# Antibody Fv design against a bacterial DUF3024 domain-containing protein

Target sequence: MALTEVQRAQVDKLLTAYCAKRVPPAVQPKVRLGYRIEGNAVILFEERPAFQPPHDWQELVIAKFTYVGTKREWQLYCQHRDLRWHSYQALPAASSFAKLLDEVDADPTGIFWG

Starting Fv (each chain numbered sequentially; HC and LC mark its heavy- and light-chain residues, and unmarked residues are the target's): VH: QVQLQETGGGLVQPGGSMKISCVTSGFKLSDKSLSWVRQSPGKGLEWVAEIEPKMFDYTTYYAPSVKGRFTVSRDDSQNMVYLQMNNLRAEDTGIYYCAQTALRTVPLKYWGQGTTVTVSS VL: DIVLTQTPLTLPVSPGQRATISCRASQSLLKQNRNFLNWYQQKPGQPPKLLVHAASELASGVPARFSGSGSGTDFTLTIHPVEPEDFATYYCQQTLSDTLTFGGGTKLEIK

Predicted starting complex, target first:
């Protein structure tokens, strides 16, 4: 089930601000942050130029946030070294998207930003 | 200050057993993976084992040369990681380091001073 | 296991010159536009020290005279200019596999 208009607007506001804060203009020629919304999922990703010509910008996913309407909660996923999505067990869910984004930013385990 | 300190090395006969420990401080061990890496004059650096935190069910990984003989374990409440070494061979002789990394993409950022294990008759 | 072959085994250089150390992997270390290759420096009597991760990203506090480059199977650590404190052994390491492996090392020696 897709995000509501209100949920999408909140995600857009928070992630636009977060991506700008985390990657200021001075470093943007080398790395960018972005996100996309796919149904009930929000994917936060990093982009860097490919190592091989023609050096097109390539996406590396960082975190996935999924809204589960029946539980009225957001769930947080991380990629393990197997490159599959796993529940982020240190804080697997919260009622607010902002709380999970704060956890990703703080990154106490190092799973998101290293 | 992140600190790692290995203890428990010494002399052991071939076929014997030994348990070495890594005492940690200055970081939350429960958030981190740790690896054991050994070094001998003939082989350079050799990664031995890794243990992941509770978030990944304490999953363990072993080098083929030690799999089945060595067991890595942890006690997060005591800030300890252990390496139980059984059926020791002469080629297991070396300095054993514990090293800490963040969970994602795995540089070994902080290392202990090492403890020496000597397997000899 | 992924085998890492370092060349040369011993590299004599004079201070002020360029040192170039090679690491070749038995399979590509590039996955999702990221190279799973690290470089370490080790001086006698000390544990290894991380210099470079993800092939080209300098660790905190590492001088700018160190640089990593390469992608896929062929990687290079470059030191320019070489300073007296840089004489040490250098190891590459892959972290793509669940079984981590190191290269055999390159000893940087004063010429």

The structures and binding outcomes described here were all computed, not measured.

Step 1. HC E52->Q + HC R104->W weakened predicted binding relative to the starting template. In CDR-H2, HC E52 had hydrogen-bonded to H80 and formed a salt bridge with R81; neutral glutamine kept neither. In CDR-H3, tryptophan lay against H80, R81 and L83 but lost the arginine's hydrogen bonds to the V61 and G110 backbones.

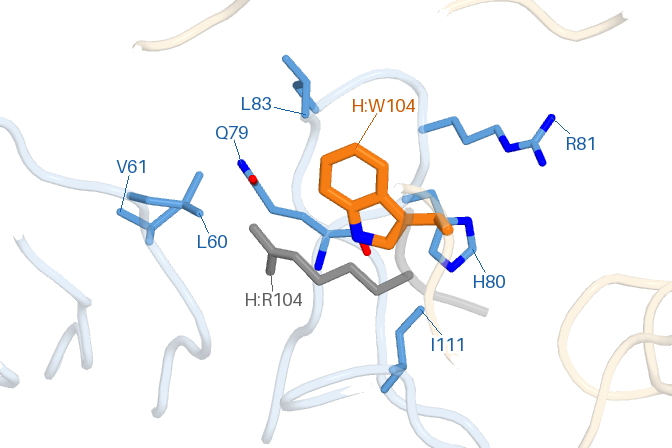
HC R104->W near target H80, R81 and L83, with the old side chain gray, the new one orange and target residues blue. The close-ups each come from a single predicted structure, whose polar contacts are dashed; some don't hold up in repeat predictions, and the text doesn't count them.

Step 2. HC E50->Q + HC E52->R + HC M55->L was expected to give a much weaker binder. The model could not place it reliably. Both CDR-H2 glutamates had paired with R81, so neutralizing one and reversing the other may have been costly, though HC M55, which had touched Y88, Q89 and T109, changed too.

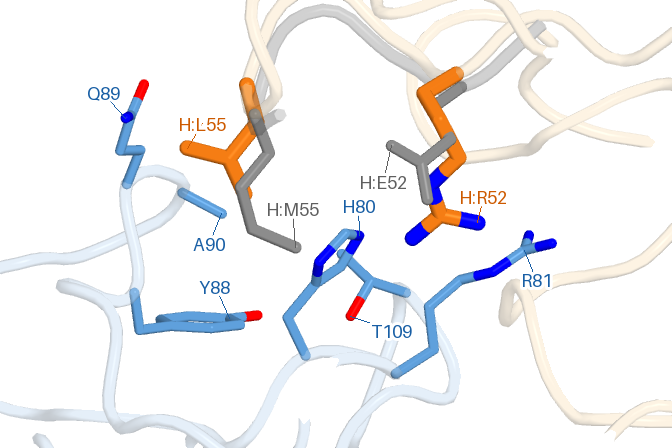
HC M55->L + HC E52->R, overlaid on the template's pose near target H80, R81 and Y88.

Step 3. With HC R104->K + LC E57->R, the modelled interaction got stronger, and this became the template. Lysine kept the V61 backbone hydrogen bond but let go of G110 and I111. In CDR-L2, arginine traded a salt bridge with R48 for one with E46, while resting against the like-charged R48. LC N33 shifted its backbone hydrogen bonding from R48, P49 and F51 to E59, LC R34 reached the V61 backbone, and LC F36 met L83. Neither mutation was tested alone.

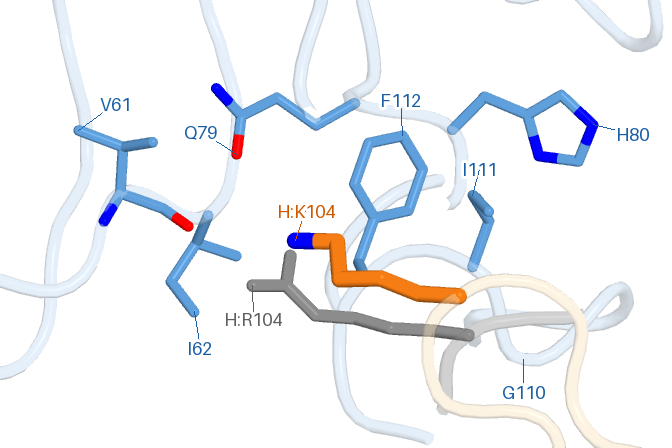
HC R104->K near target V61, G110 and I111.

Step 4. HC M55->E + HC K104->H + LC F36->L made the Fv far less likely to bind, by the model. No dependable pose emerged. The template had used these residues to contact Y88, Q89 and T109, the V61 backbone, and L83, respectively, and the damage could not be assigned to any one change.

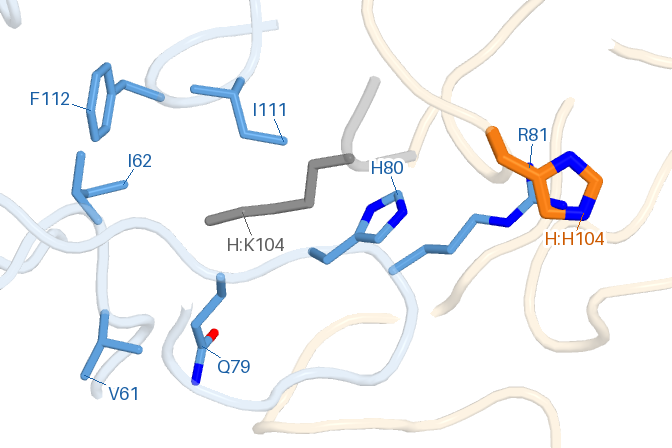
HC K104->H, superimposed on the template's pose near target V61, Q79 and H80.

Step 5. Predicted binding was much weaker after LC N33->T + LC D98->R. In CDR-L1, threonine still touched Q58 but lacked the asparagine's hydrogen bonds to Q58 and the E59 backbone. LC D98 in CDR-L3 had only grazed R81, and arginine found no partner, possibly repelled by it. HC Y61 also left R81.

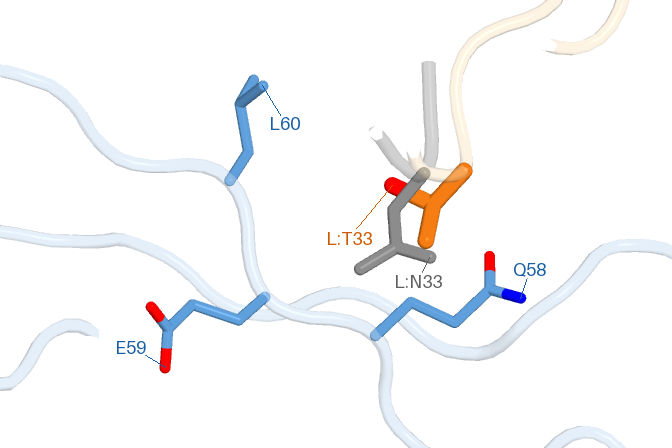
LC N33->T beside target Q58, E59 and L60.

Step 6. HC A102->G was expected to hurt. Removing this CDR-H3 methyl group removed the contact with G114, and glycine may also have loosened the loop. A regained salt bridge between HC E52 and R81 did not compensate.

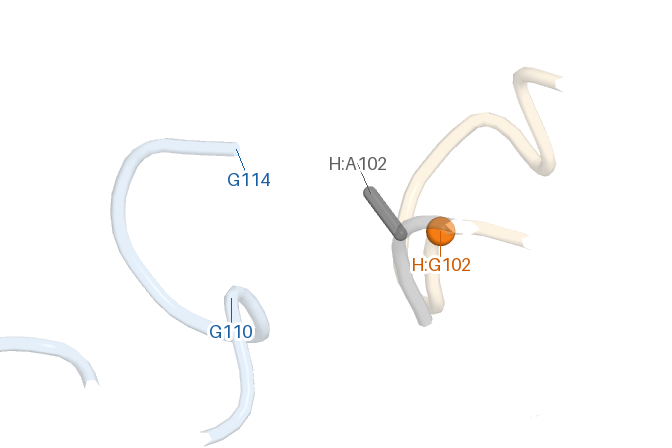
HC A102->G near target G110 and G114.

Step 7. HC E52->P weakened the modelled interaction sharply. Proline could not replace the hydrogen bond to H80. HC F56 also lost H86 and HC Y61 lost R81, suggesting that the rigid ring disturbed the surrounding loop.

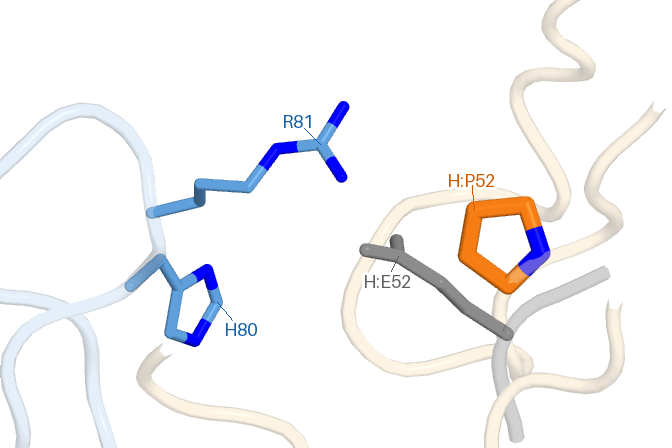
HC E52->P beside target H80 and R81.

Step 8. LC Q32->N was expected to yield a far weaker binder. The CDR-L1 glutamine had hydrogen-bonded to Q79 and the L83 backbone, whereas asparagine merely leaned on L83. Being a methylene shorter, it probably could not bring its amide within reach. LC R34 also lost its bond to V61.

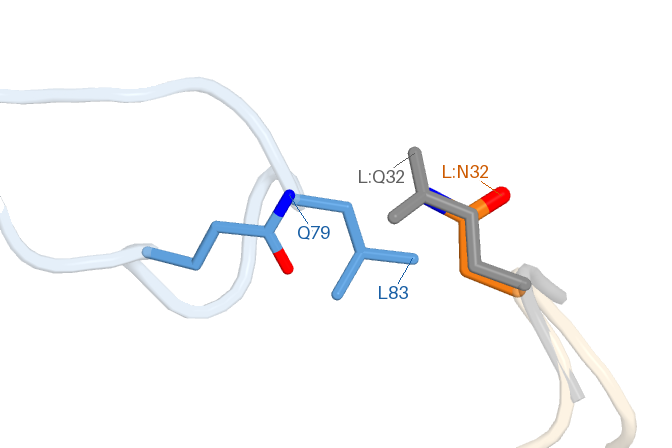
LC Q32->N beside target Q79 and L83.

Step 9. HC L103->I + LC Q32->V lowered the likelihood of binding, by the model. Isoleucine preserved the CDR-H3 contact with I111. Valine touched L83 but, like asparagine, lacked the glutamine's hydrogen bonds. The contacts did not explain why the setback was smaller than in step 8.

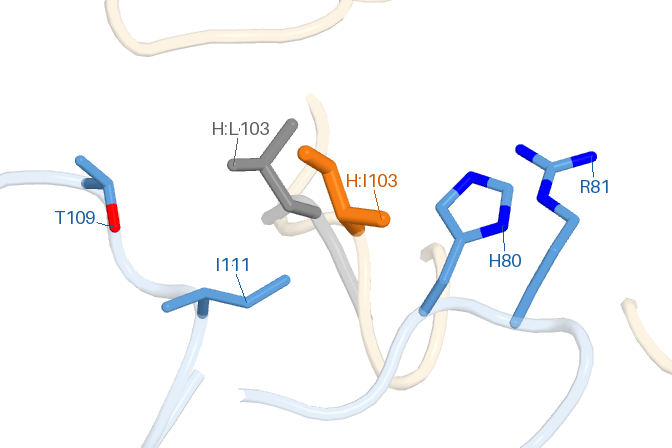
HC L103->I near target H80, T109 and I111.

Step 10. HC P107->K strengthened predicted binding and was carried into the template. The CDR-H3 proline had made no lasting contact, while lysine hydrogen-bonded to the backbone of G114, plausibly thanks to its long reach and amine tip. HC E52 also regained its salt bridge with R81, and HC L103 settled against H80.

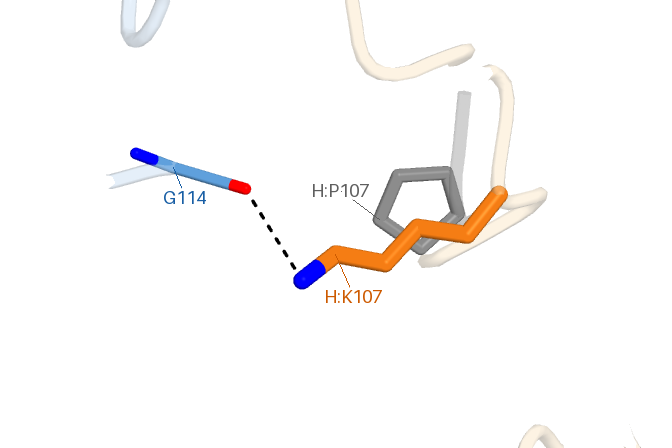
HC P107->K near target G114.

Step 11. HC M55->Q + HC F56->M + HC L103->E was expected to hurt badly. Glutamine added hydrogen bonds to the S87 and Q89 backbones, methionine kept H80 but lost H86, and glutamate left H80, T109 and I111 for G114. All three original residues had covered I111 and no replacement did, so lost hydrophobic packing was a likely cause. HC K104 and LC Q32 also released Q79.

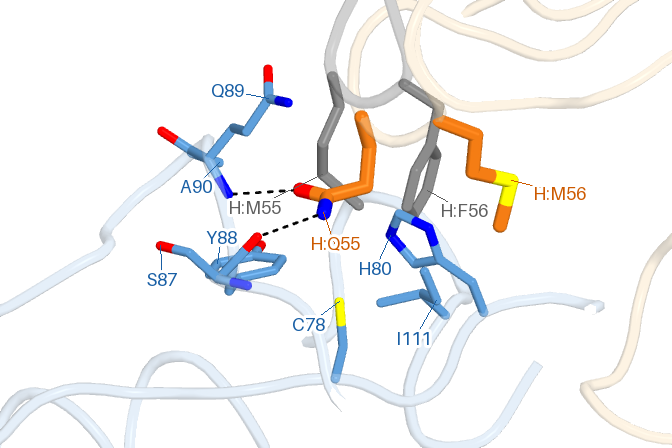
HC M55->Q + HC F56->M near target H80, Y88, Q89 and I111.

Step 12. The modelled interaction got much weaker with HC E52->P + HC K104->S + LC R57->G. Proline lost H80 and R81, and glycine lost E46 and R48. The short serine contacted G110, I111 and G114 instead of V61 and Q79. Proline had been very costly alone in step 7, so the other mutations' share was unclear.

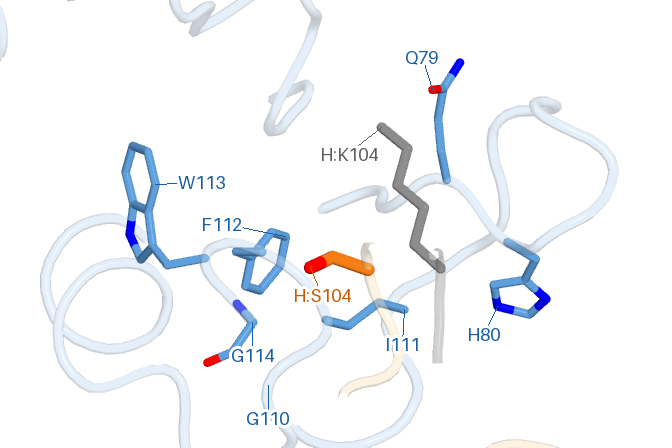
HC K104->S near target Q79, G110, I111 and G114.

Step 13. LC L100->A left predicted binding about the same, and the template was unchanged. The CDR-L3 leucine had only brushed R81, so losing that contact apparently mattered little.

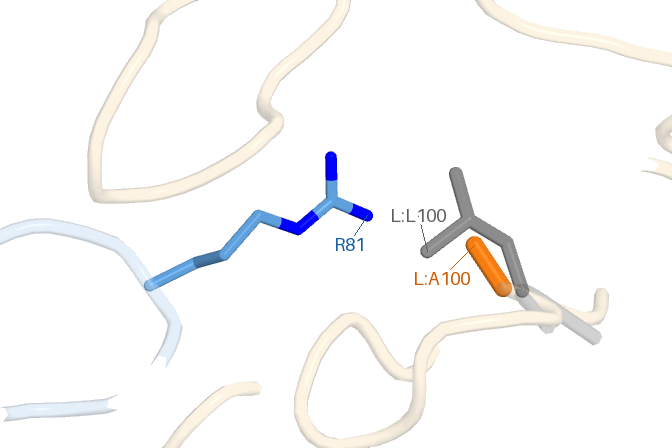
LC L100->A near target R81.

Step 14. HC D31->Y + HC E52->D + HC V106->R was expected to make a stronger binder, and became the template. In CDR-H1, the larger tyrosine covered P108 as well as T109. Aspartate kept the H80 hydrogen bond without the R81 salt bridge. In CDR-H3, arginine lay against R81 as valine had, despite their like charges. HC K104 gained contacts with H80 and L83, and LC N33 with L60. No mutation could be credited individually.

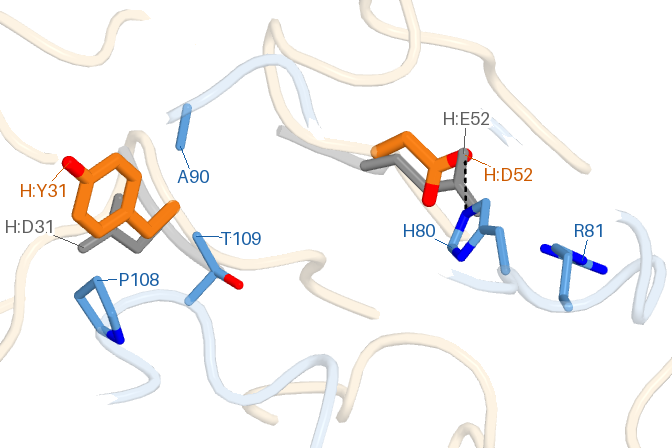
HC E52->D + HC D31->Y near target H80, R81, P108 and T109.

Step 15. After HC E50->Y + HC K107->N + LC N33->T, predicted binding was far weaker. Tyrosine reduced a salt bridge with R81 to simple packing, asparagine did not reach G114, and threonine kept Q58 and E59 but lost L60. HC D52 swung from H80 to R81, and HC F56 lost H86.

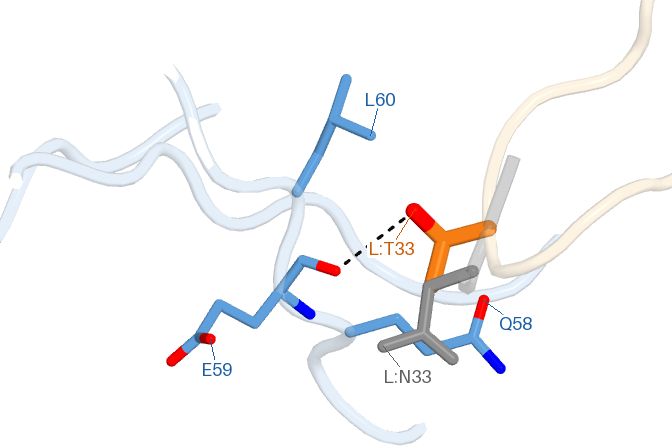
LC N33->T next to target Q58, E59 and L60.

The best design was the step 14 template, predicted to bind far more strongly than the start, with a confidently modelled interface. It carried HC D31->Y + HC E52->D + HC R104->K + HC V106->R + HC P107->K + LC E57->R.

Final sequence: VH: QVQLQETGGGLVQPGGSMKISCVTSGFKLSYKSLSWVRQSPGKGLEWVAEIDPKMFDYTTYYAPSVKGRFTVSRDDSQNMVYLQMNNLRAEDTGIYYCAQTALKTRKLKYWGQGTTVTVSS VL: DIVLTQTPLTLPVSPGQRATISCRASQSLLKQNRNFLNWYQQKPGQPPKLLVHAASRLASGVPARFSGSGSGTDFTLTIHPVEPEDFATYYCQQTLSDTLTFGGGTKLEIK

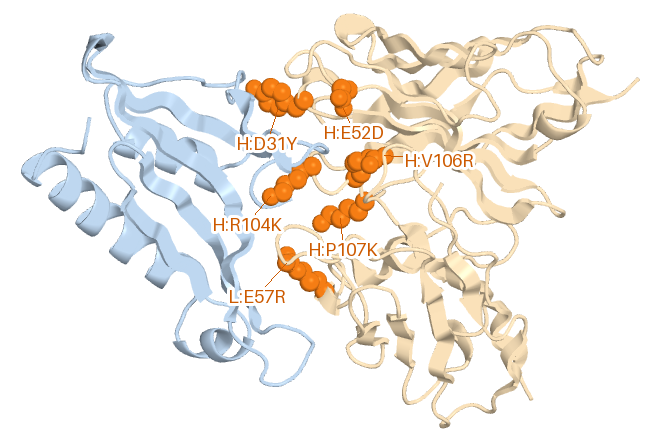
The final complex, with the target pale blue, the binder pale orange and side chains that differ from the start as orange spheres.

For this target, the predictions favored acidic residues at HC 50 and HC 52, facing R81 and H80, and hydrophobic HC M55, HC F56 and HC L103 around I111. They favored long polar side chains where the target offered backbone partners: LC Q32 for L83 and nearby Q79, HC K107 for G114, and HC K104 for V61. HC Y31 over P108 and T109, HC R106 against R81, LC R57 opposite E46 and LC N33 along Q58 to L60 also fitted, though they, like several of these positions, were only varied in combination.

The clearest changes to avoid, by the model, were proline at HC 52, shortening LC Q32 and glycine at HC 102. Combinations that removed the acids facing R81 or uncovered I111 also fared poorly, while LC 100 tolerated a smaller side chain.